Mutating a nanobody against the heat shock regulator HspR

Target, the bacterial MerR family transcriptional regulator HspR: MSHPIEYYEPVFTIGTIAKKIGVAVQTIRMYEQEGLIIPYKTETGRRMYSLFDLDRLACIRRMITEEGINIQGIKRIFSFIPCWEFKGGLDNDCLSCPAYYDALGPCWSLRNKGEKCLTEDCRQCEVYRLDFHCNKLKSVIFGHDDKHKEQK

Starting nanobody (both chains numbered sequentially): QVQLVETGGGLVQAGGSLRLSCAASGNISGPVLIGWYRQAPGKQRELVAAILRSGVIIYADSVQGRFTISRDNAKNAVYLQMNSLTPEDTAVYFCNAIYYKSEISPEIETYWGQGTQVTVSS

A model of the two together, with the target as the first chain:
Amino acid sequence: MSHPIEYYEPVFTIGTIAKKIGVAVQTIRMYEQEGLIIPYKTETGRRMYSLFDLDRLACIRRMITEEGINIQGIKRIFSFIPCWEFKGGLDNDCLSCPAYYDALGPCWSLRNKGEKCLTEDCRQCEVYRLDFHCNKLKSVIFGHDDKHKEQK
Amino acid sequence: QVQLVETGGGLVQAGGSLRLSCAASGNISGPVLIGWYRQAPGKQRELVAAILRSGVIIYADSVQGRFTISRDNAKNAVYLQMNSLTPEDTAVYFCNAIYYKSEISPEIETYWGQGTQVTVSS
Repeated sequence: MSHPIEYYEPVFTIGTIAKKIGVAVQTIRMYEQEGLIIPYKTETGRRMYSLFDLDRLACIRRMITEEGINIQGIKRIFSFIPCWEFKGGLDNDCLSCPAYYDALGPCWSLRNKGEKCLTEDCRQCEVYRLDFHCNKLKSVIFGHDDKHKEQK
Repeated sequence: QVQLVETGGGLVQAGGSLRLSCAASGNISGPVLIGWYRQAPGKQRELVAAILRSGVIIYADSVQGRFTISRDNAKNAVYLQMNSLTPEDTAVYFCNAIYYKSEISPEIETYWGQGTQVTVSS
């Protein structure tokens, strides 16, 4: 019955995650406000974080501190994720979605998404979770095509 | 098709040291997480230390400052240096690795070693 911490299981409080990353709690809250991370929220509204969240935050920190990319630049980079490639292809709902034609930030931050994505739990969405490398945007953008969907 | 093999366990007196090794074999393109868990008799398996793909290292509070995790990417190996051991560190220590199923999927696969016994006598 005992189970280890799963990679996606939210088990850390914001204070714990901030300490492990070496930043102030306010910095983590700012990243959430900017759409860089989506925390898990318990039934009482408490924010909890997983090992995946820790890994993602570390990548964001490297982009900022080592690669010189500011937060607006990171948001713009995330806007280039071709979400339709991971959501069953480009359809009329996607064609009218700001994520396709207009957005300057990540699709999970948009309020006026196409109808099929409006009720999506973006934290669990493949598009959000595929950003697991942060600094390998090219492989995320160009590594997905029809012949690779069923490989391995 | 990843196999994890632990070595380095054994019996040691309190205050002593041990170094655990875990070698990963198979076609691994870099784990999402590699590290160590332990399970004492009658207790749940708990995280001891891990290295994430990002390079972040995490330790359980009970081992912070006494244990050091490191890895050798060329050998696909991870090590746990355990210093200042106490009887409460007595457990079976398991190597654990997680990796993505493919380059374009966030789905993960989790692998475990068979475990190595560490016994700390008082």

All structures and binding effects here are model predictions, so experiments might show something different.

1. The first variant changes nanobody Leu52 to Trp, Ser54 to Asn, Tyr100 to Phe and Ile108 to Val, and it ranks far worse than the starting design, our initial baseline. Originally, Leu52 rests against the target's Leu54 and Asp55, while Ser54 hydrogen bonds to its Asp55 and Arg62. Larger side chains might crowd this part of CDR2, but the variant has no reliable pose to check.

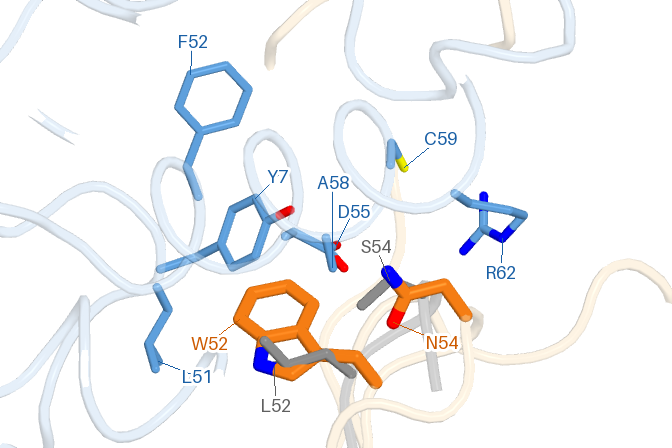
Leu52 to Trp and Ser54 to Asn, overlaid on the baseline pose near target Leu51, Asp55 and Arg62, with old side chains gray, new ones orange and target residues blue. Dashes in these pictures mark polar contacts in a single prediction; the text follows the consensus of the predictions, so the two can differ.

2. With Leu52 to Ile, Ile58 to Trp, Tyr100 to Trp and Ser105 to Trp, predicted binding is much weaker. Ile52 adds contact with the target's Leu51, Trp58 reaches its Phe12, Trp100 meets its Tyr8 and Asp131, and Trp105 lies against its Phe86, Glu126 and Lys147. These look like gains, so the contacts don't explain the loss.

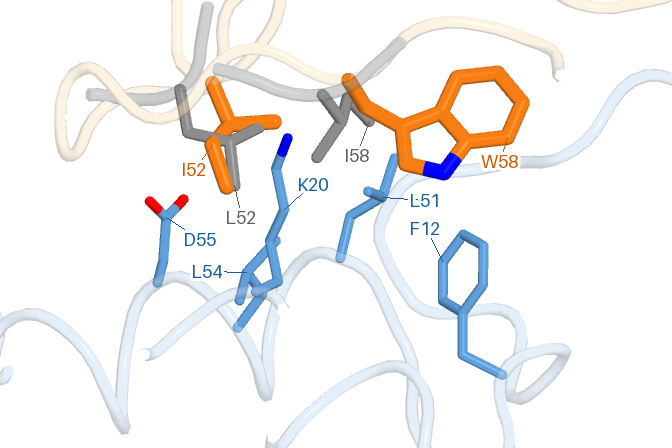
Leu52 to Ile and Ile58 to Trp beside target Phe12, Leu51, Leu54 and Asp55.

3. Val32 to Trp, Ile58 to Leu and Pro106 to Arg together are computed to be highly unfavorable. Trp32 loses valine's contact with target Tyr7, and the pose shifts. In CDR3, Pro106 has a backbone hydrogen bond to target Tyr8; Arg106 gives that up and brings a positive charge next to target Arg129, where repulsion is plausible.

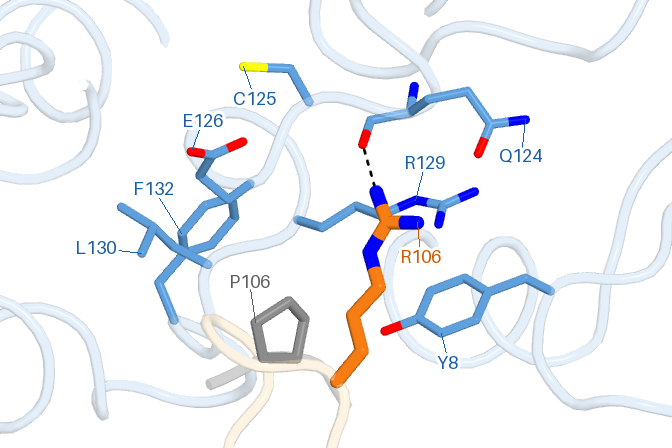
Pro106 to Arg near target Tyr8, Glu126 and Arg129.

4. Next come Leu52 to Gly, Ile58 to Leu, Tyr100 to Gly and Ile108 to Arg, and predicted affinity falls sharply. Arg108 forms a salt bridge with target Asp131, but Gly52 has no side chain to cover the target's Leu54 and Asp55. The nanobody shifts and its Ser54 loses the backbone hydrogen bond to Asp55, suggesting that CDR2 is less well seated.

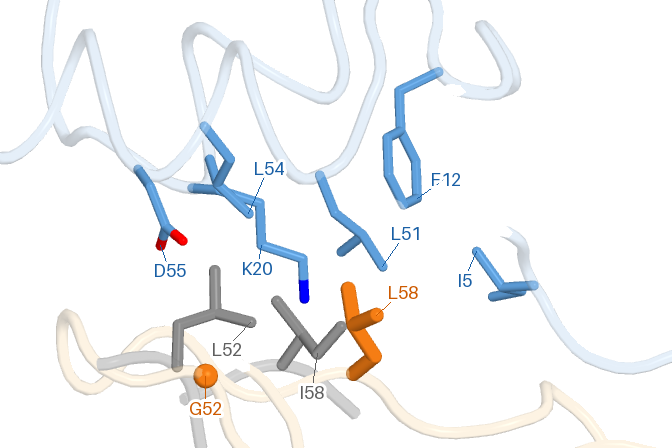
Ile58 to Leu and Leu52 to Gly by target Phe12, Lys20, Leu54 and Asp55.

5. The variant with Arg53 to Ser, Tyr100 to Arg and Ile104 to Arg is superior by the score and becomes the baseline. Arg53 sits near the target's like-charged Lys136, whereas Ser53 hydrogen bonds to its Asp55. Arg100 replaces a marginal contact with a salt bridge to target Asp131 and hydrogen bonds to Tyr8 and the Arg129 backbone. Arg104 keeps isoleucine's contact with target Gly143 and adds Phe86 and a hydrogen bond to the Ile141 backbone. Better charge matching probably helps, though no single mutation can take the credit.

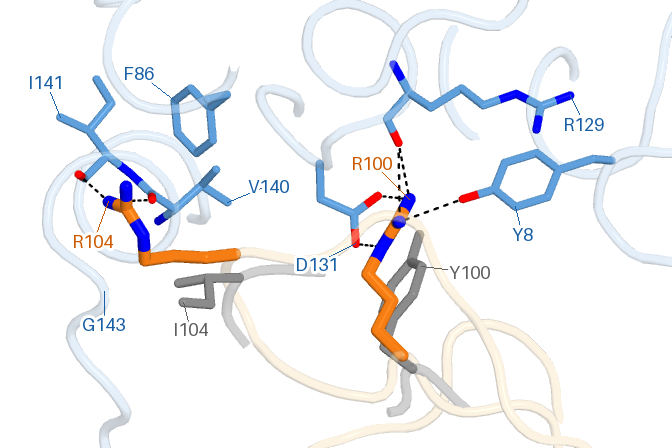
Ile104 to Arg and Tyr100 to Arg among target Tyr8, Phe86, Asp131 and Ile141.

6. Predicted affinity rises with Val56 to Phe, Pro106 to Ser and Ile108 to Leu, so all three are carried forward. Val56 covers only target Leu54, while the larger ring also reaches Lys20 and Ala58. Ser106 keeps the backbone bond to target Tyr8 and bonds to Glu126 through both backbone and hydroxyl; proline has no donor to offer there. Leu108 touches both Tyr7 and Tyr8 of the target, where isoleucine in this baseline meets just Tyr7.

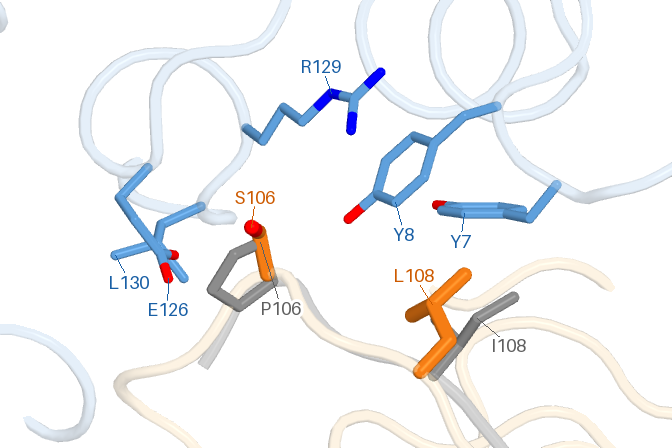
Pro106 to Ser and Ile108 to Leu next to target Tyr7, Tyr8, Glu126 and Arg129.

7. Combining Ile58 to Phe, Ile98 to Thr, Glu103 to Pro and Glu109 to Asn gives a variant that ranks better and takes over as the baseline. Phe58 extends isoleucine's contacts with target Lys20 and Leu54 to Phe12 and Leu51, a largely nonpolar patch that suits a flat ring. Nanobody Tyr59 also gains a backbone hydrogen bond to Lys20. The three CDR3 mutations hardly contact the target, although they could influence the loop's shape or charge.

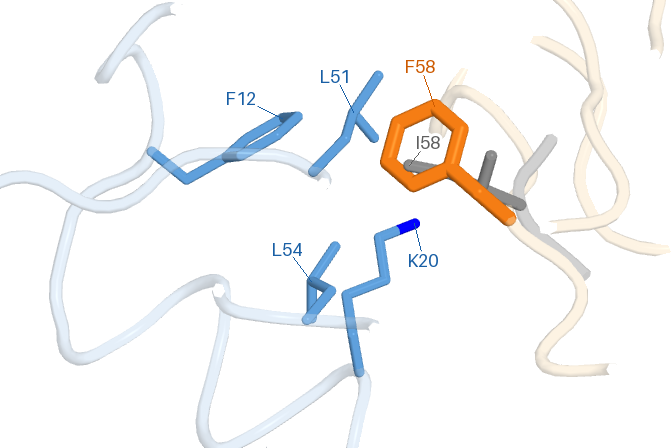
Ile58 to Phe against target Phe12, Lys20, Leu51 and Leu54.

8. Leu33 to Met, Asn109 to Val and Thr110 to Asn leave predicted binding essentially unchanged, and the baseline stays. Met33 in CDR1 settles against the target's Tyr7 and Leu51, which leucine only grazes, without evident benefit. Positions 109 and 110 have no lasting target contact before or after, which may explain their tolerance.

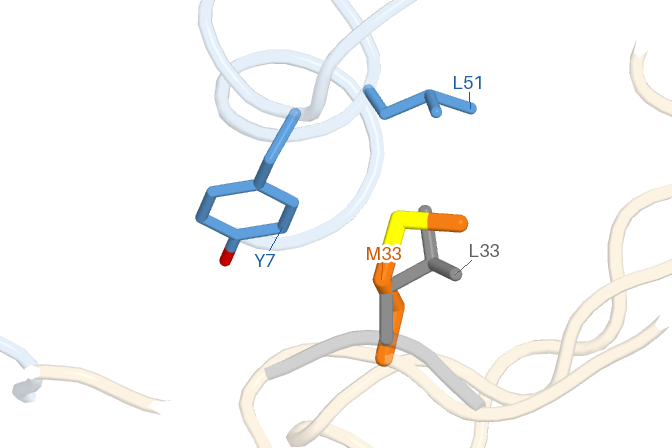
Leu33 to Met near target Tyr7 and Leu51.

9. For Arg104 to Tyr, Ser106 to Asp and Leu108 to His, predicted binding is weaker. Tyr104 still touches target Phe86 but lacks the salt bridge to Glu85 that arginine makes in this baseline. Asp106 pairs with target Arg129 at the expense of the hydrogen bonds to Tyr8 and Glu126, and His108 loses target Tyr7. The new charge pair apparently cannot cover these losses.

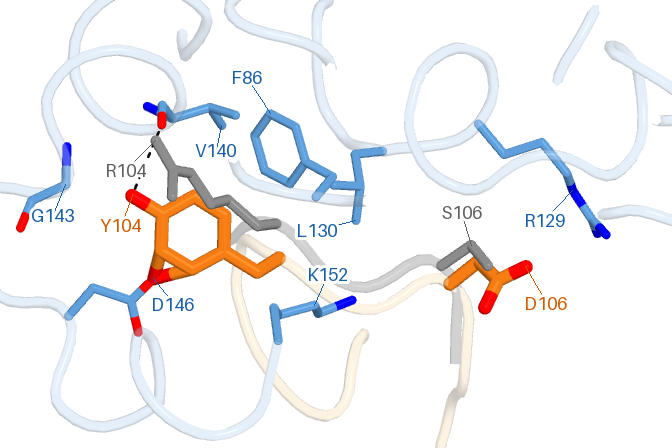
Arg104 to Tyr and Ser106 to Asp around target Phe86, Arg129 and Gly143.

10. Gly30 to Ser, Leu52 to Val, Phe56 to Val and Arg104 to Tyr make a variant that is inferior by the score. Val56 no longer reaches the target's Ile21 and Ala58, and Tyr104 loses its Glu85 and Phe86 as the pose moves. Val52 retains target Asp55 and adds Leu51, while position 30 has little contact either way, so positions 56 and 104 are the likelier culprits.

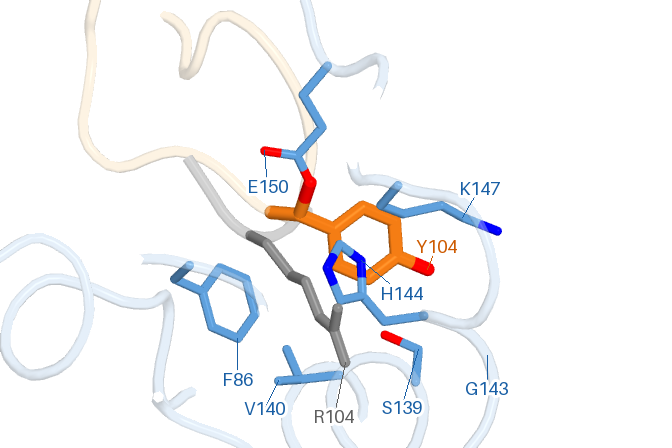
Arg104 to Tyr near target Phe86, Val140, Gly143 and His144.

11. Predicted affinity falls with Ser54 to Ala, Phe56 to Asp and Phe58 to Tyr. Ala54 keeps the backbone bond to target Asp55 but has no hydroxyl for the side-chain bond. Asp56 gains a salt bridge to target Arg62 while abandoning Lys20, Ile21 and Leu54, and Tyr58 also lets go of Leu54. Exchanging nonpolar coverage for a charge pair looks like a poor trade here.

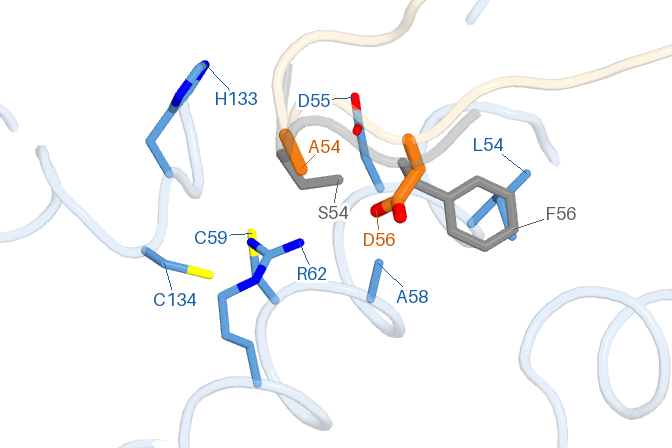
Ser54 to Ala and Phe56 to Asp by target Leu54, Asp55, Ala58 and Arg62.

12. A variant carrying Ser53 to Arg, Phe58 to Met and Ser105 to Gly ranks worse. Arg53 turns serine's hydrogen bond with target Asp131 into a salt bridge but drops the backbone bond to Asp55. Met58 keeps target Leu51 and finds Ile5, yet loses Phe12, Lys20 and Leu54, so the flexible chain seems a poor substitute for the ring. Position 105 stays peripheral.

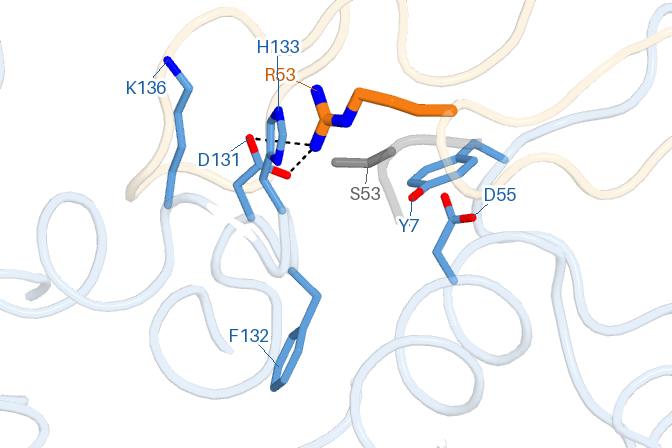
Ser53 to Arg near target Asp55, Asp131, His133 and Lys136.

13. After Pro31 to Ala, Arg100 to Pro and Glu107 to Ala, the design ranks about level with the baseline, which is retained. Positions 31 and 107 make little contact, but Pro100 gives up all of arginine's interactions with the target's Tyr8, Arg129 and Asp131. The contacts don't explain why this is tolerated. Arg100 appears less important than its bonds suggest.

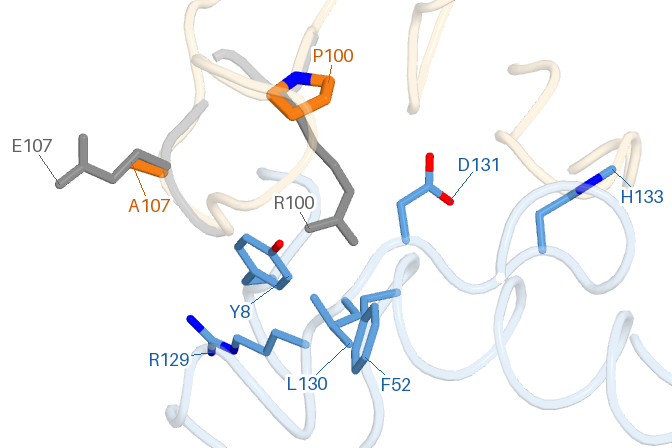
Arg100 to Pro and Glu107 to Ala, with target Tyr8, Arg129 and Asp131.

14. Leu52 to Phe, Ser54 to Pro, Arg100 to Thr and Arg104 to Trp are computed to be unfavorable as a set. Phe52 touches more of the target, but Pro54, lacking both hydroxyl and backbone NH, loses the hydrogen bonds to target Asp55. Trp104 keeps target Phe86 and Gly143 without arginine's polar bonds. Thr100 loses contact too, though variant 13 suggests that costs little.

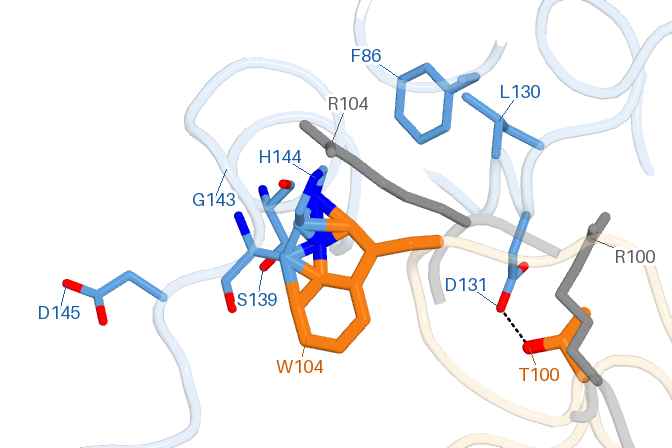
Arg104 to Trp and Arg100 to Thr near target Phe86, Asp131, Gly143 and His144.

15. With Leu52 to Phe, Phe58 to Leu and Ser106 to Gly, the result is inferior by the score. Phe52 spreads onto the target's Tyr7, Leu51 and Leu54, while Leu58 withdraws from its Phe12 and Leu51. Gly106 preserves the backbone bonds but loses the hydroxyl bond to target Glu126 and the contact with Arg129. Extra bulk at 52 does not seem to compensate.

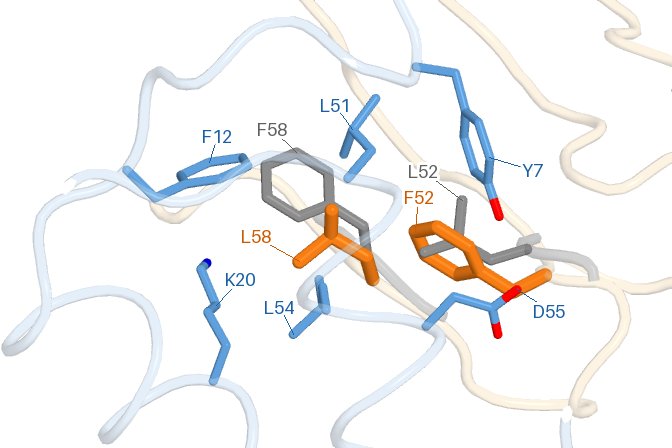
Leu52 to Phe and Phe58 to Leu beside target Tyr7, Phe12, Leu51 and Leu54.

16. Val32 to Asn, Arg104 to Lys and Ser106 to Thr are computed to be roughly neutral and are not kept. Asn32 touches target Tyr7 just as valine does. Lys104 holds on to target Phe86 without the Glu85 salt bridge or the bonds to the target backbone. Thr106 keeps the Tyr8 backbone bond and rests against target Glu126 without hydrogen bonding. Similar size and character may matter more at 104 and 106 than those particular lost bonds.

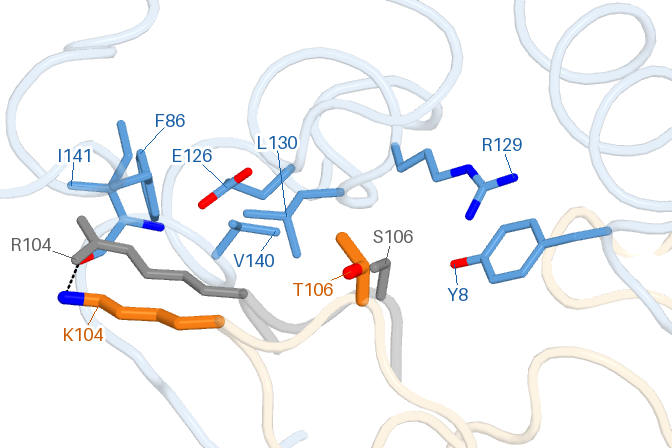
Arg104 to Lys and Ser106 to Thr among target Tyr8, Phe86, Glu126 and Arg129.

17. Predicted binding is far weaker for Leu33 to Pro, Ser54 to Asp and Arg104 to Gly. Asp54 forms a salt bridge with target Arg62, but replaces the hydroxyl that bonds to Asp55 with a like charge. Gly104 loses the whole patch around target Phe86. Pro33 touches target Tyr7, yet the pose shifts, and nanobody Val32 and Tyr37 lose contact with the target's Tyr7 and Pro4, respectively.

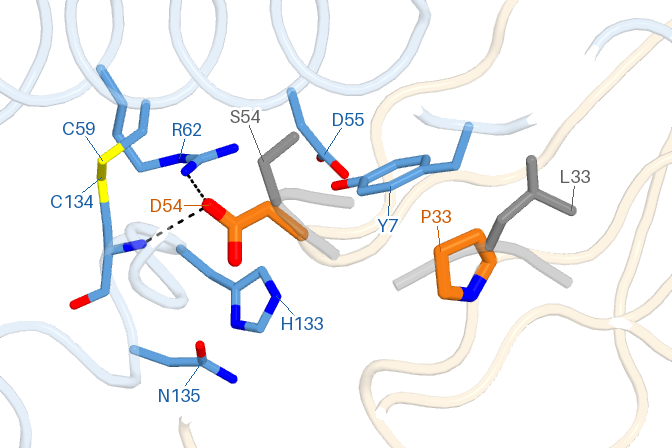
Ser54 to Asp and Leu33 to Pro near target Tyr7, Asp55 and Arg62.

18. Gly30 to Asn, Ser105 to Thr and Glu107 to Asp barely move predicted affinity, so the baseline stands. Asn30 remains at the edge of the interface. Thr105 gains a hydrogen bond to target Glu126, perhaps offset by Asp107 approaching that same acid and by nanobody Ser106 losing its backbone bond to target Tyr8.

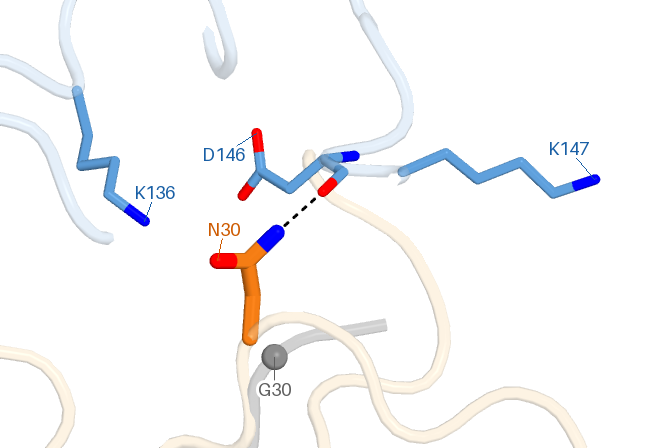
Gly30 to Asn near target Lys136, Asp146 and Lys147.

The best design is variant 7, which also carries the mutations of variants 5 and 6. It ranks far better than the start and has a confidently predicted interface.

Its sequence: QVQLVETGGGLVQAGGSLRLSCAASGNISGPVLIGWYRQAPGKQRELVAAILSSGFIFYADSVQGRFTISRDNAKNAVYLQMNSLTPEDTAVYFCNATYRKSPRSSELNTYWGQGTQVTVSS

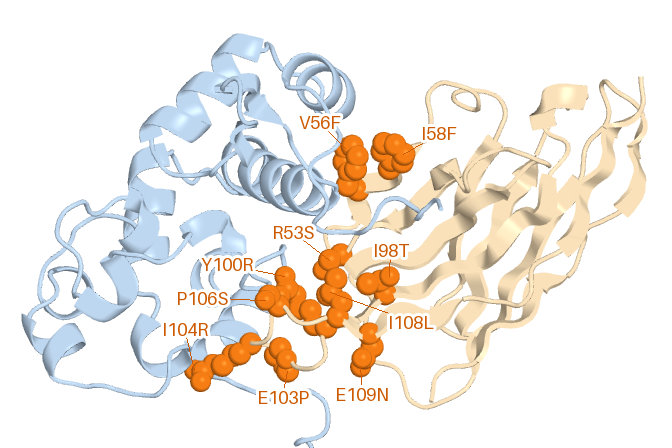
The final complex, with the target pale blue, the nanobody pale orange and side chains that differ from the start as orange spheres.

What the predictions favor, bearing in mind that every mutation is tested in combination, is a CDR2 that pairs aromatic coverage with small hydrogen-bonding residues. Phe56 and Phe58 cover the target's Phe12, Lys20, Ile21, Leu51, Leu54 and Ala58, while Leu52, Ser53 and Ser54 gather around its Asp55. Every variant that replaces Leu52 or Ser54 ranks worse.

In CDR3, the predictions favor a long, positive Arg or Lys at 104 beside target Phe86, a small Ser or Thr at 106 between target Tyr8, Glu126 and Arg129, and Leu108 against target Tyr7 and Tyr8. Arg100 makes good contacts but appears replaceable. Framework residues Tyr37, Gln44, Arg45 and Trp112 hold the target's N-terminal stretch around Pro4.

The things to avoid are aromatics or glycine at 104, charges at 106, and acids at 54 or 56 that gain target Arg62 at the cost of existing contacts. Loading the loops with tryptophan is also disfavored, even when it adds contact.